How single and combined substitutions changed a designed minibinder against a Bacteroidales PCRF domain-containing protein

The target is the PCRF domain-containing protein from Bacteroidales, possibly only one domain of it.

Target sequence: MITQEQLKETAERTEALHRYLDIDSKKIEVEEEELRTHVPDFWEHPKEAQAQMKKIKDLQAWIEGYAEVADAVEELTIAFEFVKEGEMDESELDALYASTIDKIERLELRNMLRREEDKLGVVLKINSGAGGTESQDWASMLMRMYLR
Starting binder sequence: SEEQRRREIRELLATFRRMRRLQKQLKKMAKRALGARGAGIDVDDDVPFDMAELDRLFDEAGLEGDVLARKILKKLRKLLAKAKAIMRRLEAMQ

The predicted pose of the binder on its target:
């Protein structure tokens, strides 16, 4: 059976992800970007509209990824209480813990790869002088390599 | 006695708080499983307790295969029965 310290660690790692991913700011930004899609002229500039819809989708993906982790930790906390009360088996709790850790680690890895992607984009842009379209391909390759 | 009555009120309030916490979690699980069909599910902490709604959502979301969801629903029934018993004892003390 997992320990209370292991449970506390999952909550701490989740709180750290909330801060590193800047979830509260992303939620505000999504609301603002969605309001902009409701102006009458929004679709008159299709490339700008597509870029804005992609930005919204990317922000929502991060928010949803964090929510999945946060929900898993909440469920783990309840399961821990149930085991202490004799309402749930230790093996069921341990399985839920393993699943929760996997979700935390995947989001942590995704965040780490995003930060490396940002660094690569800046370096290539400076060196090429014209911008780093190729840096996006490199970052996609790294992400596929680490998430596989 | 007045001490016994105060103890029962504290126990009832604690029972209600736990019921609301578990209701919220079960609704979150149902909302997640239903996707777009779950958009109307209110998961706020201050939503009134509604066992019939929880039973409906559990069935509609197909949560019978979820071990934690089954345990939550079972615990909610126990807590509701406990709350009713406490309320009956408090009525008898008047």
């Amino acid at each position: 059976m997992i320990t209370q310290e292991q449970l506390k660690e999952t909550a701490e790692r989740t709180e750290a992800l909330h801060r590193y991913l800047d979830i509260d700011s992303k939620k505000i930004e999504v609301e603002e970007e969605e309001l902009r899609t409701h102006v009458p002229d929004f679709w008159e500039h299709p490339k700008e509209a597509q870029a804005q819809m992609k930005k919204i989708k990317d922000l929502q993906a991060w928010i949803e990824g964090y929510a999945e982790v946060a929900d898993a930790v909440e469920e783990l906390t309840i399961a821990f209480e149930f085991v202490k009360e004799g309402e749930m088996d230790e093996s069921e709790l341990d399985a839920l813990y393993a699943s929760t850790i996997d979700k935390i680690e995947r989001l942590e890895l995704r965040n780490m790869l995003r930060r490396e992607e940002d660094k690569l984009g800046v370096v290539l842009k400076i060196n090429s002088g014209a911008g780093g379209t190729e840096s996006q391909d490199w970052a996609s390759m790294l992400m596929r390599m680490y998430l596989r | 006695s007045e001490e016994q009555r105060r103890r029962e009120i504290r126990e009832l309030l604690a029972t209600f708080r736990r019921m609301r916490r578990l209701q919220k979690q079960l609704k979150k699980m149902a909302k997640r499983a239903l996707g777009a069909r779950g958009a109307g599910i209110d998961v706020d902490d201050d939503v009134p307790f509604d066992m019939a709604e929880l039973d409906r959502l559990f069935d509609e979301a197909g949560l019978e295969g979820d071990v934690l969801a089954r345990k939550i629903l079972k615990k909610l029934r126990k807590l509701l029965a406990k709350a009713k018993a406490i309320m009956r004892r408090l009525e008898a003390m008047q």

Both the structures and the effects described here were computed, by scoring modelled interfaces, and nothing was measured in an experiment.

1. Trial 1 combined three substitutions on the starting binder: L22->I and M29->W in helix 1, and K78->E in helix 3. Under the L22->I, M29->W, K78->E variant, interaction with the target is predicted to be strongly disfavoured, so the starting design stayed the running best. Before the change, the binder's L22 packed against I78 and F82 of the target, M29 lay against the target's E75, and K78 formed a salt bridge with the target's E87. The model gave no trustworthy placement for the variant, so its new contacts can't be described. K78->E is a plausible contributor, since it sets a negative charge where a positive one had faced a glutamate, but the three changes were never separated.

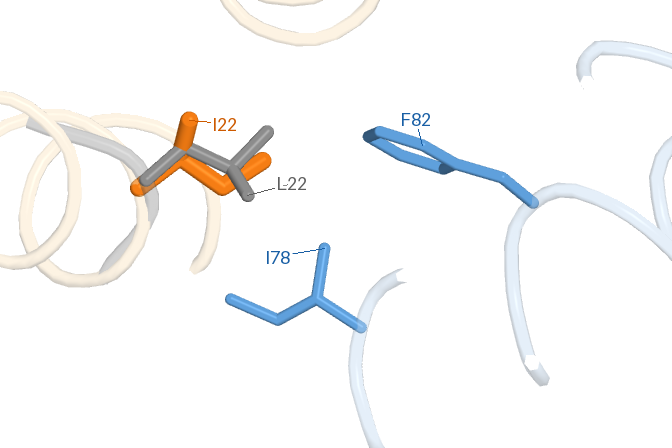
Close-up of L22->I laid onto the earlier design's pose, with the old side chain in gray, the new one in orange, and the target's I78 and F82 in blue. Here and below, any dashes link polar atoms that lie close in one sampled model; a bond that most other predictions lack is treated as absent in the text.

2. Trial 2 paired L22->F with K28->N, both in helix 1. Judged against the running best, the L22->F, K28->N variant's hold on the target is predicted to be far looser, and it was dropped. The binder's L22 had been packing on the target's I78 and F82, while K28 made salt bridges with the target's D71 and E74. Asparagine carries no charge, so it can't replace those salt bridges, which may explain part of the loss. Phenylalanine is still hydrophobic but bulkier than leucine. The modelled pose was too uncertain to show what either new side chain did, and the pair can't be split into separate effects.

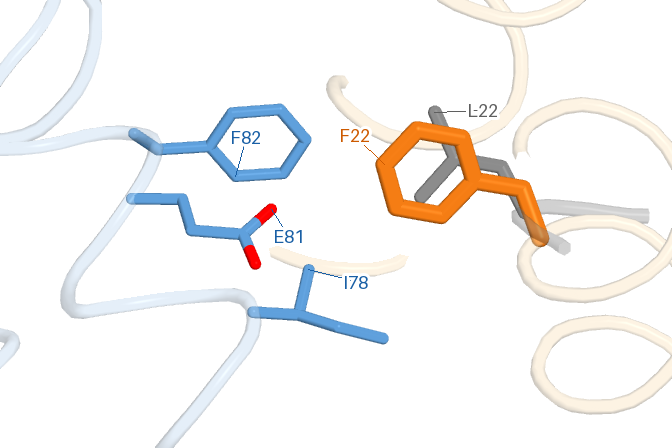
Close-up of L22->F, with the target's I78, E81 and F82 drawn.

3. Trial 3 made one substitution, Q25->E, in the middle of helix 1. Q25->E probably impairs binding, according to the prediction, and the starting design remained the running best. Q25 had hydrogen-bonded to the target's E75 and packed against E75 and I78. Glutamate is close to glutamine in size but negatively charged, and this part of the target is already crowded with acids: D71, E74 and E75. Charge repulsion is the likeliest reason for the drop. That is an inference, because the variant's own placement was not predicted with confidence.

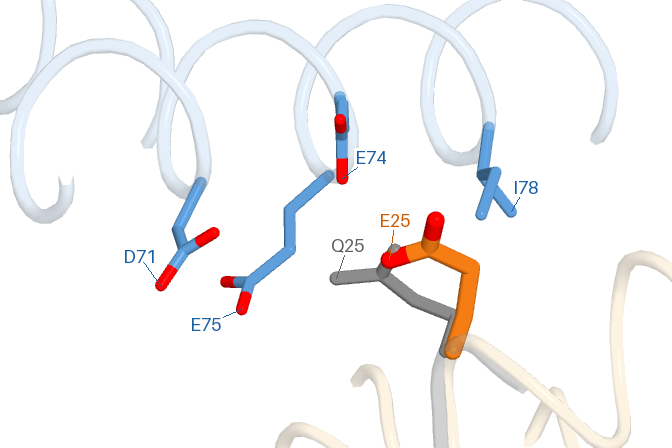
Close-up of Q25->E, with the target's D71, E74, E75 and I78 drawn.

4. Trial 4 tested K71->A in helix 3. In this model, K71->A appears to leave the binder better at binding the target, and it became the running best. K71 had packed on the target's F82 and M88 without making a salt bridge. A71 kept contact with both residues, although the neighbouring L68 of the binder lost its contact with M88. Alanine is small and nonpolar, so it may suit these two hydrophobic residues better than a long charged chain whose charge had no partner in the interface.

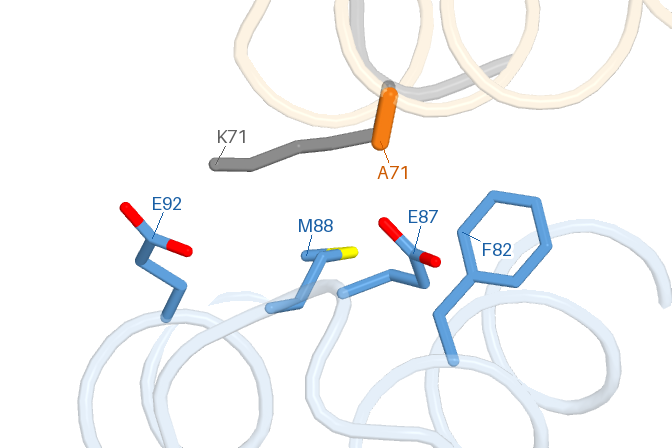
Close-up of K71->A, with the target's F82, E87, M88 and E92 drawn.

5. Trial 5 changed R32->Y, towards the end of helix 1, on the design carrying A71. R32->Y is likely a setback by the model's reckoning, and it was not kept. R32 had formed salt bridges with the target's D71 and E75. Y32 had no lasting contact with the target at all. Tyrosine is large and can hydrogen-bond, but it has no positive charge to offer two acidic residues, and the loss of those salt bridges probably accounts for the result.

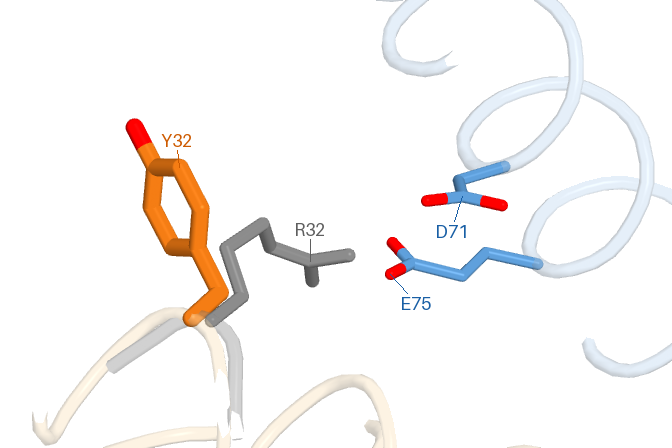
Close-up of R32->Y, with the target's D71 and E75 drawn.

6. Trial 6 brought together I9->L and L13->F in helix 1 and K74->R in helix 3. My guess, going by the prediction, is that I9->L, L13->F, K74->R strengthens binding, and all three were carried forward in a new running best. Positions 9 and 13 had no steady contact with the target before or after, so the contacts don't show what those two changes did. At position 74, the lysine had only grazed the target's E87, whereas the side chain of R74 hydrogen-bonded to the backbone of E87. That new bond may have helped, but the trial doesn't isolate it.

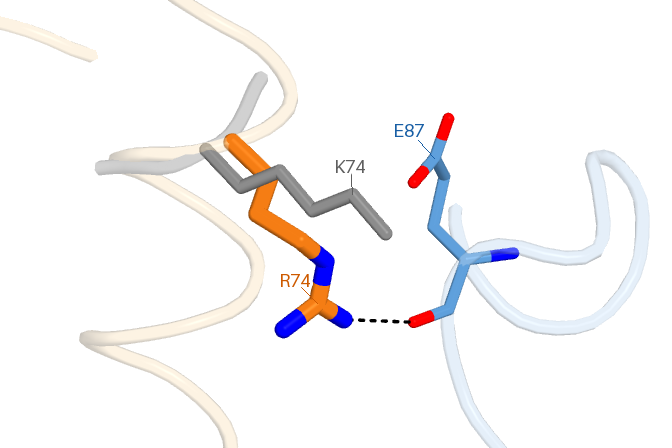
Close-up of K74->R, with the target's E87 drawn.

7. Trial 7 combined R21->K and L22->V in helix 1 with L68->E in helix 3. Under the R21->K, L22->V, L68->E variant, interaction with the target is predicted to be strongly disfavoured, and the running best stood. In that design, R21 held a salt bridge with the target's E81, L22 packed on F82, and L68 packed on E75, A79 and F82. No reliable pose came out for the variant. The most suspect change is L68->E, which puts a charged side chain where a hydrophobic one had been in contact with A79 and F82. R21->K at least keeps the positive charge. Still, the combination alone can't assign the blame.

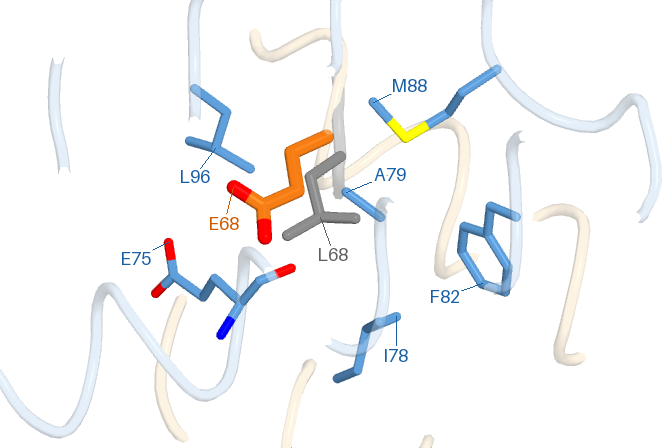
Close-up of L68->E laid onto the earlier design's pose, with the target's E75, I78, A79, F82, M88 and L96 drawn.

8. Trial 8 joined R32->E in helix 1 to A71->L and K75->M in helix 3. Judged against the running best, the R32->E, A71->L, K75->M variant's hold on the target is predicted to be much looser, so none of it was kept. R32 had salt bridges with the target's D71 and E75. A71 packed on F82 and M88, and K75 touched F82 and E87 while bridging to E85. The variant's pose was not dependable. Two positive charges that had faced acids were removed, one of them replaced by a negative charge, which likely hurt. What A71->L did by itself remains unknown.

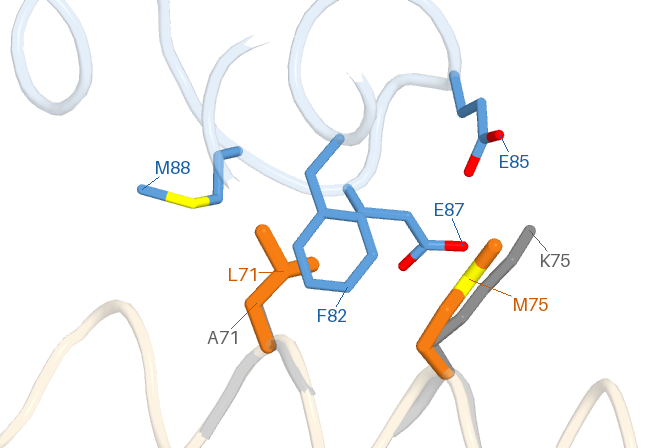
Close-up of K75->M and A71->L laid onto the earlier design's pose, with the target's F82, E85, E87 and M88 drawn.

9. Trial 9 made the single substitution K75->R in helix 3. K75->R probably impairs binding, on the computed evidence, and the lysine stayed. R75 preserved the salt bridge with the target's E85 and the packing on F82, but lost the contact with E87. Changes also appeared elsewhere on the binder. R21 gained a salt bridge with E74 and Q25 regained contact with E75, while L22 lost F82, R32 lost its bridge to D71, and A71 lost M88. Keeping the positive charge was evidently not enough here. The larger arginine may have disturbed the surrounding packing, though that is only an inference.

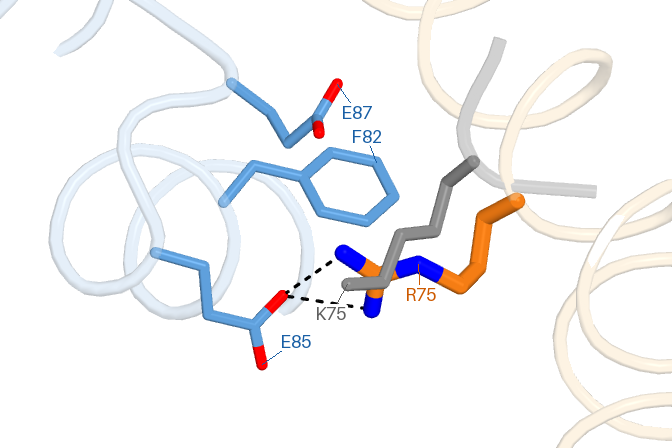
Close-up of K75->R, with the target's F82, E85 and E87 drawn.

10. Trial 10 paired Q25->A in helix 1 with L54->Q in helix 2. In this model, Q25->A, L54->Q appears to leave the binder better at binding the target, and the pair entered the running best. By this stage Q25 only packed on the target's I78, and A25 hardly reached it. Position 54 had no steady contact with the target in either version. Elsewhere, R21 gained a salt bridge with the target's E74, while R32 lost its bridge to D71 but kept the one to E75. The extra bridge from R21 may have contributed, but the contacts don't fully explain the gain, and the two substitutions were not tested apart.

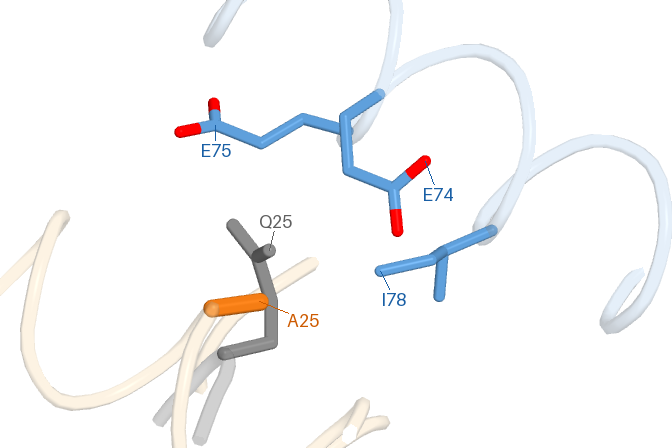
Close-up of Q25->A, with the target's E74, E75 and I78 drawn.

11. Trial 11 combined L22->V in helix 1 with L68->F and R74->M in helix 3. L22->V, L68->F, R74->M is likely a setback in the prediction, and the running best was unchanged. F68 actually touched more of the target than L68 had, adding I78, M88 and L96 to E75, A79 and F82. Against that, V22 lost I78 and only brushed F82, and M74 no longer made the hydrogen bond to the backbone of E87. M29 and A71 also lost contacts, with E75 and M88 respectively. Valine's shorter side chain and methionine's lack of hydrogen-bonding groups to replace arginine's may together have outweighed the wider contact from F68.

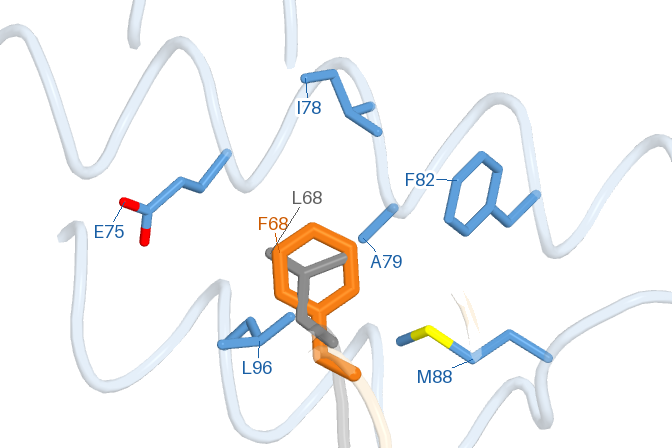
Close-up of L68->F, with the target's E75, I78, A79, F82, M88 and L96 drawn.

12. Trial 12 tested L68->K alone in helix 3. My guess, from the model, is that L68->K weakens binding severely, and leucine was retained. L68 had packed on the target's E75, A79 and F82. No confident placement was obtained for K68. Although E75 is acidic and might seem to welcome a lysine, A79 and F82 offer nothing to pair with a charge. The cost of placing a charged group against that hydrophobic surface is the probable reason.

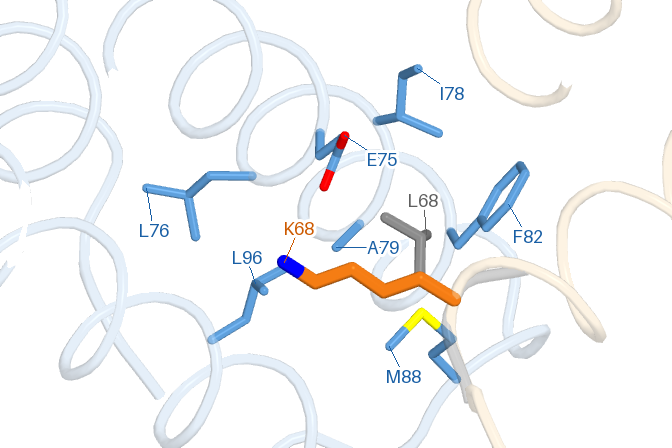
Close-up of L68->K laid onto the earlier design's pose, with the target's E75, L76, I78, A79, F82, M88 and L96 drawn.

13. Trial 13 replaced L22->H in helix 1. Under the L22->H variant, interaction with the target is predicted to be disfavoured, so L22 stayed. H22 still packed on the same two target residues, I78 and F82. R74 gained a salt bridge with the target's E87, while R18 lost its bridge to E81. Because position 22 kept its partners, the quality of the contact may matter more than its presence: histidine is more polar than leucine and less suited to a hydrophobic pairing.

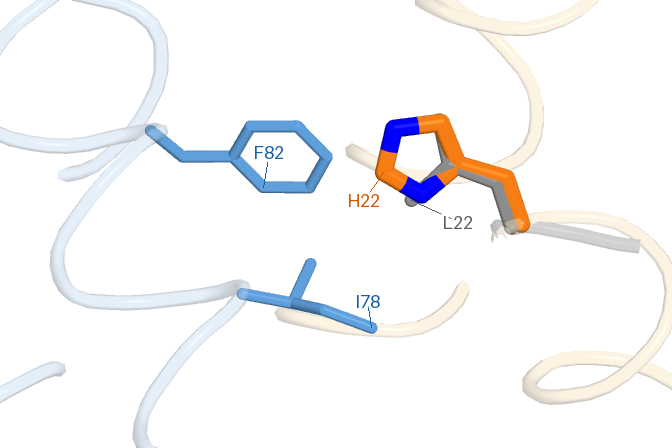
Close-up of L22->H, with the target's I78 and F82 drawn.

14. Trial 14 tried R18->Y, near the start of the contacting part of helix 1. Judged against the running best, the R18->Y variant's hold on the target is predicted to be neither firmer nor looser, and the arginine was kept. R18 had salt bridges with the target's E81 and E85, whereas Y18 only skimmed E81, F82 and E85. Meanwhile R74 gained a salt bridge with E87. That gain may have offset the lost charge pairing, which would make R18 less critical than its contacts suggest.

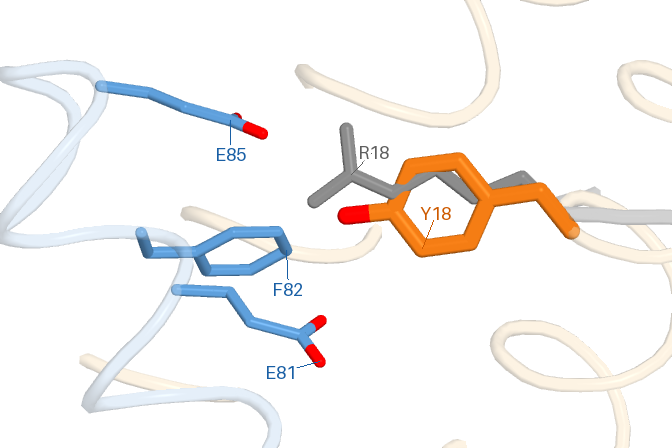
Close-up of R18->Y, with the target's E81, F82 and E85 drawn.

15. Trial 15 put I72->L and K75->N together in helix 3. I72->L, K75->N probably impairs binding, as computed, and neither was carried forward. L72 packed on the target's F82 just as I72 had. N75 kept its contacts with F82 and E87 and added a hydrogen bond to E87, but the salt bridge with E85 was gone. R74 also picked up a salt bridge with E87. Losing the positive charge opposite E85 is a reasonable explanation, though a contribution from I72->L can't be ruled out.

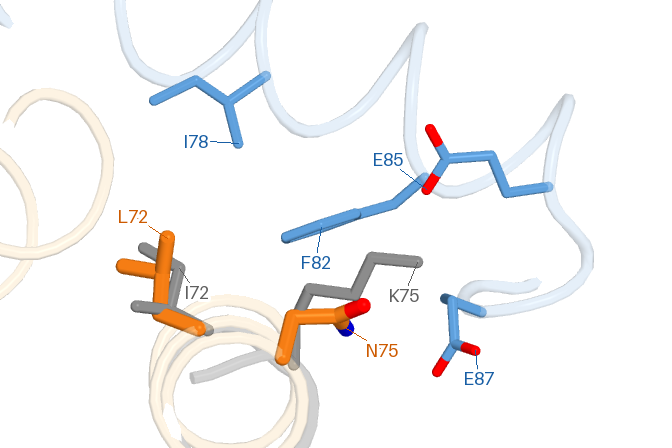
Close-up of K75->N and I72->L, with the target's I78, F82, E85 and E87 drawn.

16. Trial 16 made the single substitution R21->L in helix 1. In this model, R21->L appears to leave the binder far worse at binding the target, and R21 was retained. R21 had formed salt bridges with the target's E74 and E81, and L21 had no steady contact with the target. K28 gained a salt bridge with E74, but that evidently did not make up for the loss. An uncharged leucine can't pair with either glutamate, which is the likely cause.

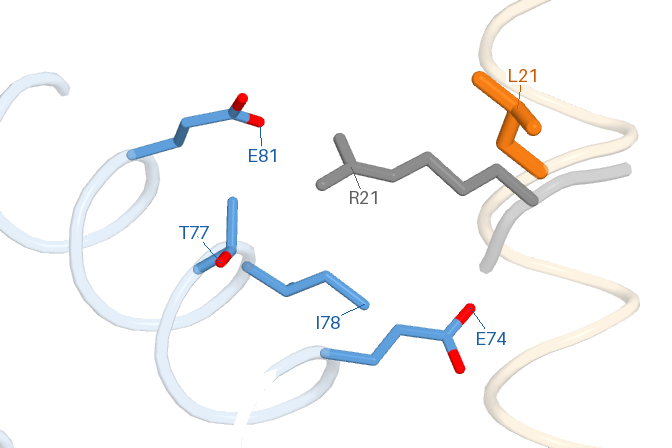
Close-up of R21->L, with the target's E74, T77, I78 and E81 drawn.

The overall best was the design from trial 10, which carries K71->A, I9->L, L13->F, K74->R, Q25->A and L54->Q. It is predicted to bind far better than the starting design, and its modelled interface is a confident one.

Final binder sequence: SEEQRRRELRELFATFRRMRRLQKALKKMAKRALGARGAGIDVDDDVPFDMAEQDRLFDEAGLEGDVLARAILRKLRKLLAKAKAIMRRLEAMQ

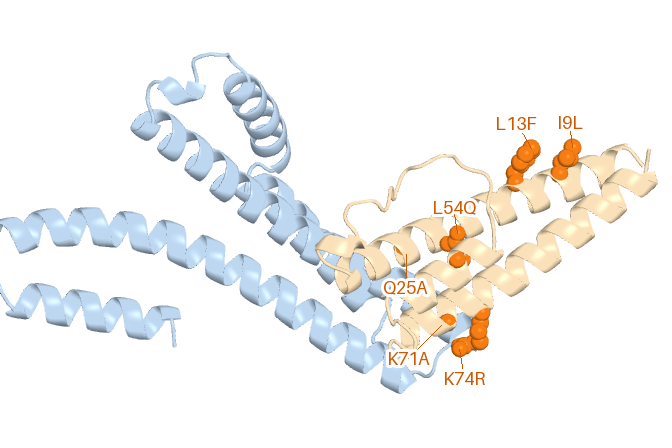
The whole final complex, with the target in pale blue, the binder in pale orange, and the side chains that differ from the start as orange spheres.

What does this target want from a binder? The predictions favor two helices that match a hydrophobic patch, centred on the target's I78, A79, F82 and M88, bordered by many acids.

For the patch, the predictions favor leucine at binder positions 22 and 68. Histidine at 22 and lysine at 68 each did worse alone. Isoleucine, valine and phenylalanine at 22, and glutamate and phenylalanine at 68, appeared only in losing combinations, so the case against them is weaker. Position 71 favors a small alanine over lysine, and leucine there was tested only alongside other changes.

For the acids, the predictions favor arginine at 21 and 32, facing E74, E81 and E75, and lysine at 75, facing E85. At 75 even arginine fell short, so charge alone doesn't settle that position. Arginine at 18 looks replaceable. Arginine at 74, reaching the backbone of E87, came in with a winning set and left with a losing one, which is suggestive but not proof. K28 and K78 also pair with acids, but they were changed only in combinations.

The main things to avoid are negative charge near D71, E74 and E75, as Q25->E showed, and charged groups against the hydrophobic patch. Alanine at 25 seems acceptable, though it was tested only together with L54->Q.